# Editing a helical minibinder against Hcp

The binder covers a stretch of β-strands and flanking loops on Hcp, the tube protein of the type VI secretion system of Gammaproteobacteria. The strands mix hydrophobic side chains with serines and threonines, while the loops are largely polar, and one is acidic.

Target sequence: MSMYINYQGIKGEANAKGHEDWIDVLSLDWGVSRAINSTTGTRQNREATSPNISEVTFTKLTDDSTPYLFREACTQGGKEVKIHLTKTADNLENYLEYTLTDCIVSNYMVSTDGERPIETISLSFTKIELRYTPHDNTGKAVSPISQIYNISKATME

The starting binder has 81 residues and meets this surface with two helices: SYRRRIRRLRRIFYRLARRVLRRFHRNQRQQSFQHQQRIRENGGNPADIEAYRRLKQQHMQDHRILMRPIFRVLRILRRLL

A model of the two together, with the target as the first chain:
Amino acid sequence: MSMYINYQGIKGEANAKGHEDWIDVLSLDWGVSRAINSTTGTRQNREATSPNISEVTFTKLTDDSTPYLFREACTQGGKEVKIHLTKTADNLENYLEYTLTDCIVSNYMVSTDGERPIETISLSFTKIELRYTPHDNTGKAVSPISQIYNISKATME
Amino acid sequence: SYRRRIRRLRRIFYRLARRVLRRFHRNQRQQSFQHQQRIRENGGNPADIEAYRRLKQQHMQDHRILMRPIFRVLRILRRLL
Repeated sequence: MSMYINYQGIKGEANAKGHEDWIDVLSLDWGVSRAINSTTGTRQNREATSPNISEVTFTKLTDDSTPYLFREACTQGGKEVKIHLTKTADNLENYLEYTLTDCIVSNYMVSTDGERPIETISLSFTKIELRYTPHDNTGKAVSPISQIYNISKATME
Repeated sequence: SYRRRIRRLRRIFYRLARRVLRRFHRNQRQQSFQHQQRIRENGGNPADIEAYRRLKQQHMQDHRILMRPIFRVLRILRRLL
């Protein structure tokens, strides 16, 4: 499995077909949490808070994107970021895609002891689209399913 | 060849490091969620906001500690090339 990020206006060094000049991603983490008050009622009667959507955190090796992501962390914002997870079989087919709207780099950390640095980047955003593309037992993509949550409005779209 | 085998080991090590990094950041996210819930429940109490700020500082220090052994292995593999 491979992961690639397209940060609007910033080129990375990925050279996989279909993701040329994307950022090659080592790890990715994000999640959603919601407090549910559940005593003895049905699911429809349970109380829930608004969802708390985490920042997206990813890691990468230092590459051509580094100076521009540093600039984003210091002064910039409002960019679109796309994240693609590809199947191992051919690296061309996305099975999971995230699109983040109005991104701000909220955290930029670099570690090295003389070797190629590993960079850790956290993204804050106002909207997330999750798109899942199922594949049948022959590996052929079928119709994708998308859901969009707008954090600023606290609503699905 | 020897160098091809070492490059393969480096690739395998990056796969392991990806799992460690993901688990590490997932644990940090869970801690962040707990603090954010406390802030919400207590109406933005300044002590809770300060505790969250301290948590973020600890996360940066923990990141440095995590990276030491990862780079130690990468350095060894580079020297073998």

All structures and binding effects here come from computation, not measurement. Each trial edits the reference, the best design so far. Edited residues belong to the binder, and the residues they touch belong to Hcp.

## Phe33 to Met, Gln36 to Ala, Arg75 to Lys

Phe33 covers Gly31, Val32, Ser33, Asn52 and Ser54, Gln36 hydrogen-bonds to Asn52, and Arg75 forms a salt bridge with Asp113. What happens when all three change?

Predicted binding is reduced, so the start remains the reference. Met33 covers the same patch, but Ala36 loses its hydrogen bond and Lys75 trades the salt bridge for contact with Glu115. Those polar losses may be the cost.

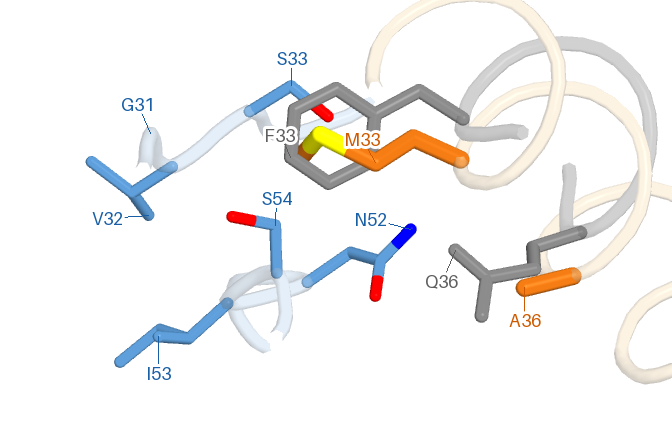
Phe33 to Met and Gln36 to Ala near target Val32 and Asn52, with old side chains gray, new ones orange and target residues blue. In every panel, a dashed line is a polar contact in that particular model; some don't hold up in repeat predictions, and the text doesn't count them.

## Phe71 to Leu, Leu74 to Gln

Phe71 lies against Ser111, Thr112, Asp113, Glu115, Pro117 and Ile118, while Leu74 grazes Glu115. How do these second-helix edits fare?

They are predicted to be helpful and are carried forward. Leu71 keeps to Ser111, Thr112 and Asp113, while Gln74 meets Glu115 and hydrogen-bonds to the Arg116 backbone. An amide probably suits this polar loop better than leucine does.

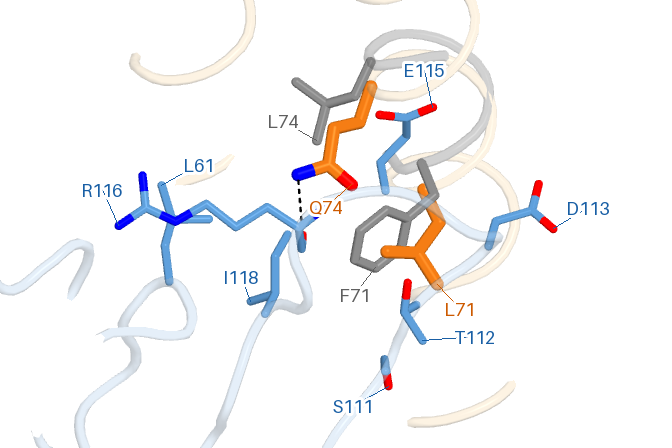
Phe71 to Leu and Leu74 to Gln beside target Ser111, Glu115 and Arg116.

## Tyr14 to Ile, Arg18 to Val, Leu71 to His

Tyr14 rests on Leu61, Arg18 on Leu26, and Leu71 on Ser111 through Asp113. What do two β-branched residues and a histidine do here?

The design is far less likely to bind, by the model, and is dropped. It has no reliable placement, so its contacts are unknown; the shorter side chains may miss the target's leucines.

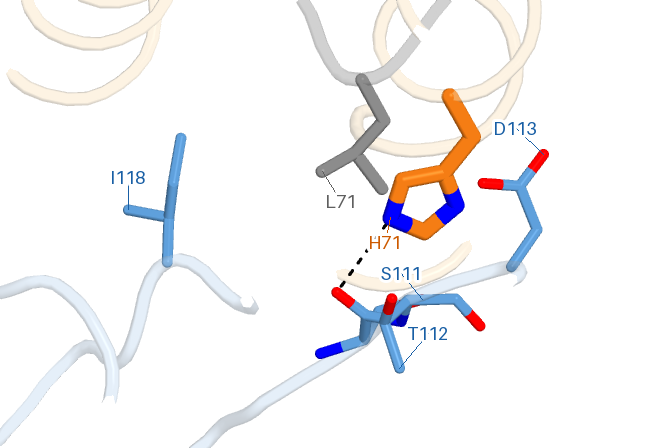
Leu71 to His near target Ser111, Thr112 and Asp113.

## Arg29 to Lys, Arg72 to Pro

Arg29 salt-bridges Asp29 and touches Trp30, Gly31 and Ser54, whereas Arg72 only brushes Asp113. What follows from replacing both?

The pair is expected to hurt greatly and is rejected. Lys29 keeps those contacts and adds a hydrogen bond to the Trp30 backbone, so contacts do not explain the result. Proline, lacking a backbone NH, may destabilize the second helix.

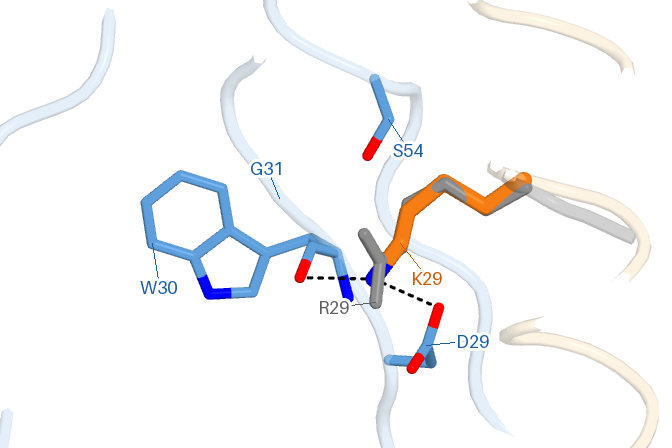
Arg29 to Lys beside target Asp29 and Trp30.

## Tyr14 to Ser, Arg29 to Gln, Arg78 to Ser

Tyr14 touches Leu61, while Arg29 and Arg78 form salt bridges with Asp29 and Glu115 respectively. How do smaller, neutral residues compare?

Predicted binding is sharply reduced, and the reference stands. No dependable complex emerges, perhaps because two charge pairs and an aromatic ring go at once.

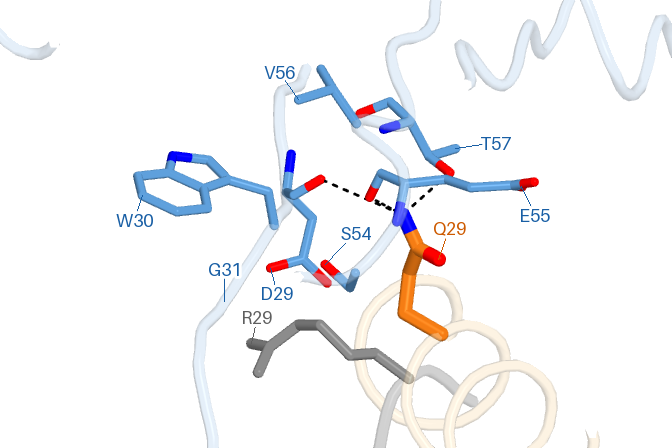
Arg29 to Gln near target Asp29, Trp30 and Ser54.

## Tyr14 to Trp, Leu21 to Tyr

On the strands, Tyr14 meets Leu61 and Leu21 meets Thr59. What if both grow?

This is predicted to be very harmful and is not kept. The model cannot place the binder with confidence. Possibly the Tyr21 hydroxyl is buried without a partner, though neither edit is tested alone.

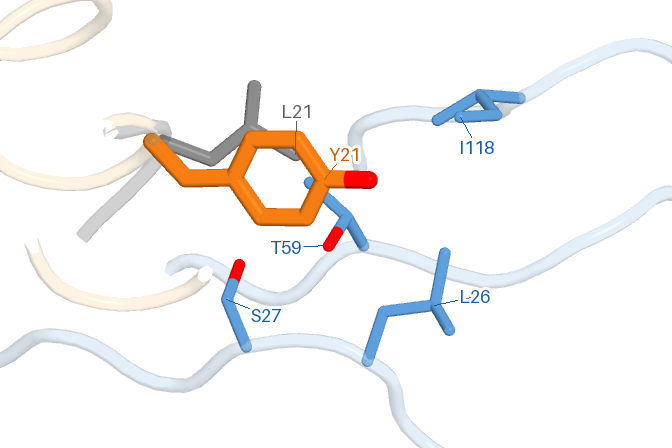
Leu21 to Tyr among target Leu26, Thr59 and Ile118.

## Arg29 to Met, Leu71 to Phe, Arg72 to Val

Arg29 pairs with Asp29, Leu71 lines Ser111 through Asp113, and Arg72 skims Asp113. What comes of these hydrophobic replacements?

They are expected to hurt badly and are discarded. The binding geometry is uncertain, but methionine cannot form the salt bridge and valine is a poor helix former, either of which could contribute.

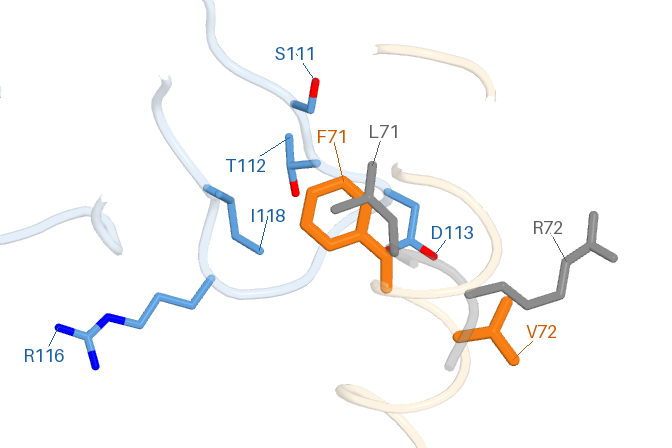
Leu71 to Phe and Arg72 to Val near target Thr112 and Asp113.

## Tyr14 to Trp, Leu66 to Phe

Tyr14 sits on Leu61, and Leu66 has no lasting contact with Hcp. Does added bulk make a difference?

Predicted binding is improved, and both edits join the reference. Trp14 spans Leu26, Leu61 and Ile118, while Phe66 stays off the target. The broad indole probably covers this hydrophobic patch better, although an indirect effect of Phe66 is possible.

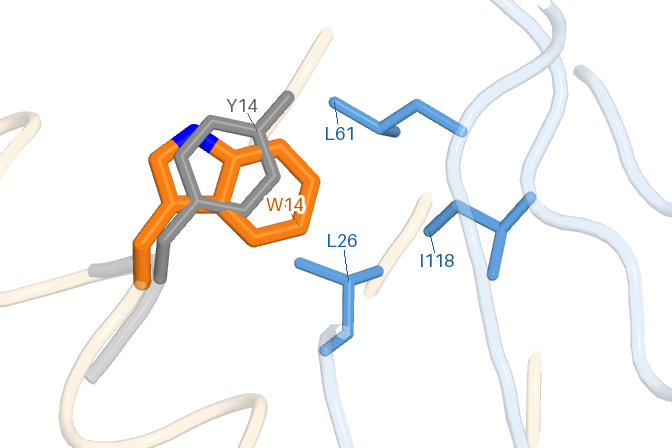
Tyr14 to Trp with target Leu26, Leu61 and Ile118.

## Phe33 to Trp, Arg40 to Asn

Phe33 covers the patch around Val32 and Asn52, and Arg40 hydrogen-bonds to Thr49 and the Ser50 backbone. What if one grows and the other shrinks?

The model finds binding less likely, so neither is kept. Trp33 loses Asn52, and Asn40 makes no stable contact, probably being too short to reach the loop.

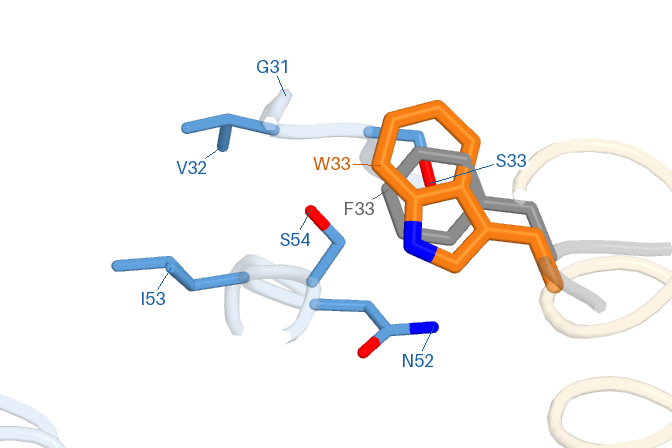
Phe33 to Trp near target Val32, Ser33 and Asn52.

## Arg18 to Phe, Arg40 to Leu, Met67 to Phe

Arg18 touches Leu26 and hydrogen-bonds to the Val25 backbone, Arg40 bonds to Thr49 and Ser50, and Met67 lies on Ser111 and Ile118. How does a greasier face perform?

Predicted binding is greatly reduced, and the reference stays. No trustworthy pose results. Neither arginine's replacement offers side-chain hydrogen bonds, and rigid Phe67 may fit less easily than methionine.

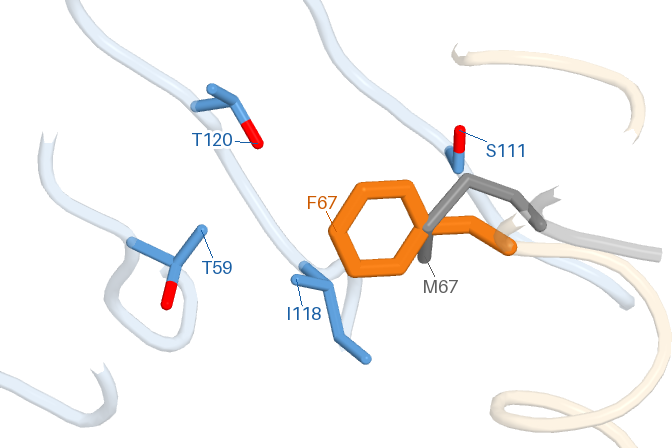
Met67 to Phe near target Ser111, Ile118 and Thr120.

## Leu21 to Phe, Arg75 to Lys, Arg78 to Tyr

Leu21 contacts Thr59, and both arginines touch Glu115, Arg78 through a salt bridge. Where do these edits lead?

They are expected to help and are adopted. Phe21 reaches Leu26, Ser27, Thr59 and Ile118, plausibly filling out the patch beside the binder's Trp14. Lys75 hardly engages Hcp and Tyr78 leans on Glu115, whose salt bridge passes to the binder's Arg79.

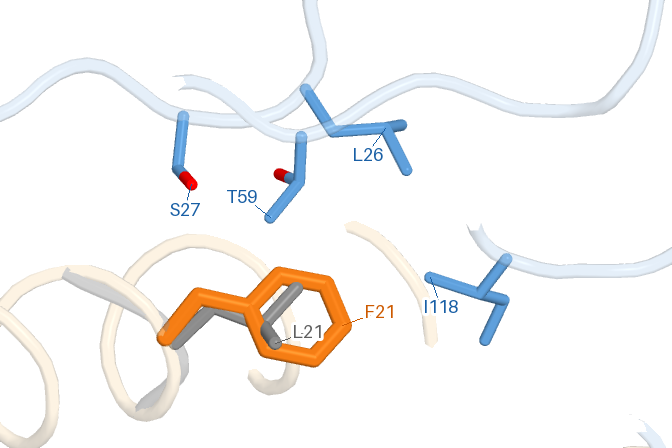
Leu21 to Phe among target Leu26, Ser27, Thr59 and Ile118.

## Leu71 to Trp, Lys75 to Arg

Leu71 sits along Ser111 through Asp113, and Lys75 just reaches Asp113 and Glu115. What is the effect of enlarging both?

The change is predicted to be strongly harmful and is set aside. Arg75 gains a salt bridge to Asp113, but Trp71 loses Ser111 and the binder's Tyr78 leaves Glu115. The indole may be too bulky for this loop.

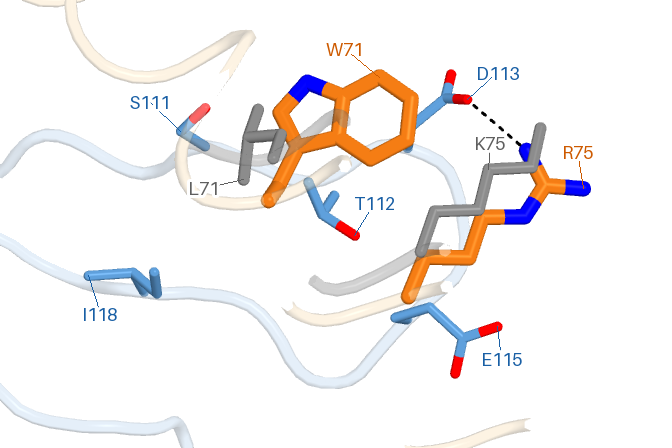
Leu71 to Trp and Lys75 to Arg beside target Ser111, Asp113 and Glu115.

## Gln37 to Met, His63 to Gln

Gln37 touches Ala35, and His63 rests against Met109 and Thr120. How does the interface respond?

Binding becomes much less likely, by the model, and the reference holds. The binder shifts: Met37 meets Ser33, Asn52 and Ser54, Gln63 makes only glancing contacts, and the binder's Trp14 and Phe21 both lose Ile118. Either edit could drive this apparently costly move.

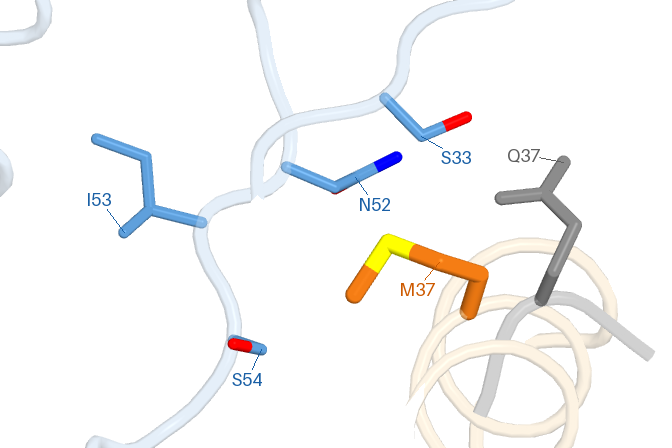
Gln37 to Met near target Ser33 and Asn52, with the old binder laid onto the new pose.

## Leu71 to Ile, Arg79 to Lys

Leu71 contacts Ser111 through Asp113, while Arg79 salt-bridges Glu115 and hydrogen-bonds to the Gly114 backbone. Do these swaps matter?

Predicted binding is essentially unchanged, and the reference is retained. Ile71 touches the same residues, and Lys79 lets go of the target. The Arg79 bonds may be dispensable, or offset by the binder's Lys75 settling against Asp113.

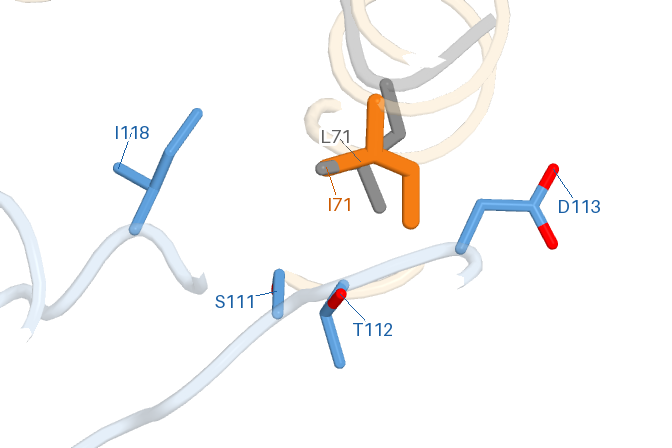
Leu71 to Ile beside target Ser111, Thr112 and Asp113.

## Leu71 to Gln, Arg79 to Ala

With Leu71 still on Ser111 through Asp113, and Arg79 on Gly114 and Glu115, what do an amide and a methyl group bring?

They are predicted to be harmful and are left out. Gln71 hydrogen-bonds to the Ser111 backbone and trades Asp113 for Ile118, while Ala79 is out of contact. The new bond may not repay the cost of burying a polar group.

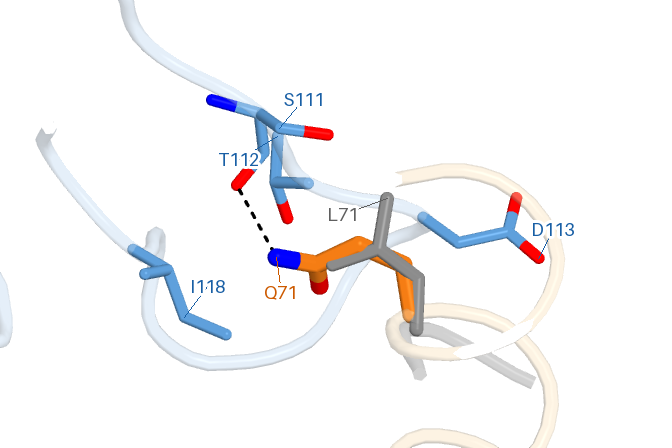
Leu71 to Gln near target Ser111, Thr112 and Ile118.

## Gln74 to Leu, Tyr78 to Arg

Both residues touch Glu115, and Gln74 also bonds to the Arg116 backbone. What if they revert to their starting identities?

Predicted binding is much reduced, so the reference is kept. Arg78 regains its salt bridge with Glu115, but Leu74 loses the backbone bond and the binder's Gln36 parts from Asn52. This suggests, without isolating it, that Gln74 matters more than that charge pair.

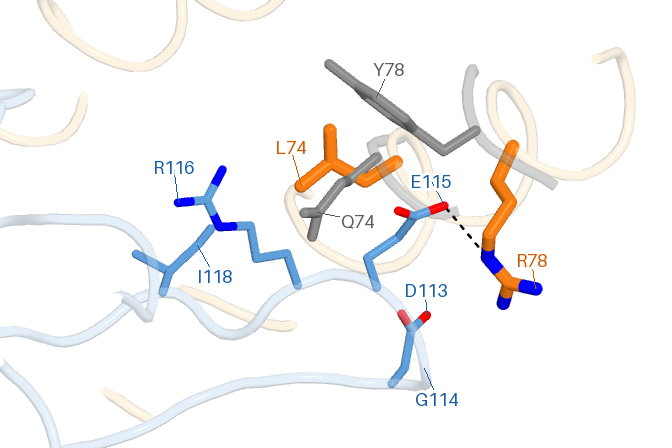
Gln74 to Leu and Tyr78 to Arg beside target Glu115 and Arg116.

## What does Hcp want from a binder?

The best design carries Tyr14 to Trp, Leu21 to Phe, Leu66 to Phe, Phe71 to Leu, Leu74 to Gln, Arg75 to Lys and Arg78 to Tyr. Its interface is confidently modelled, and predicted binding is greatly improved over the start.

Final sequence: SYRRRIRRLRRIFWRLARRVFRRFHRNQRQQSFQHQQRIRENGGNPADIEAYRRLKQQHMQDHRIFMRPILRVQKILYRLL

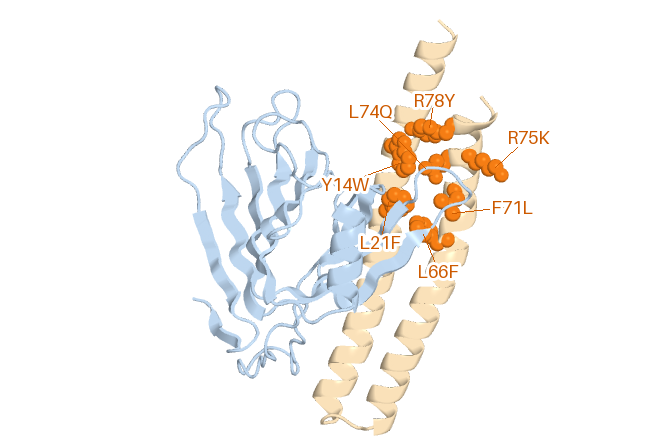
The final complex, with Hcp pale blue, the binder pale orange and side chains that differ from the start as orange spheres.

Because edits always come in groups, preferences at single positions are inferences. On the binder's first helix, the predictions favor the aromatics Trp14 and Phe21 over the target's Leu26, Leu61 and Ile118. They also favor keeping positive Arg29 at target Asp29, and Phe33, Gln36 and long, hydrogen-bonding Arg40 around target Ser50 and Asn52.

On the second helix, they favor keeping His63 and Met67 against the strands, a medium aliphatic residue (Leu or Ile) at 71, and Gln74 bonded to the backbone of target Arg116. Salt bridges to that acidic loop appear less important.

The predictions argue against aromatic or polar residues at binder position 71, tyrosine at 21, proline within a helix, smaller residues at 14, and neutral replacements for the binder's Arg18, Arg29 and Arg40.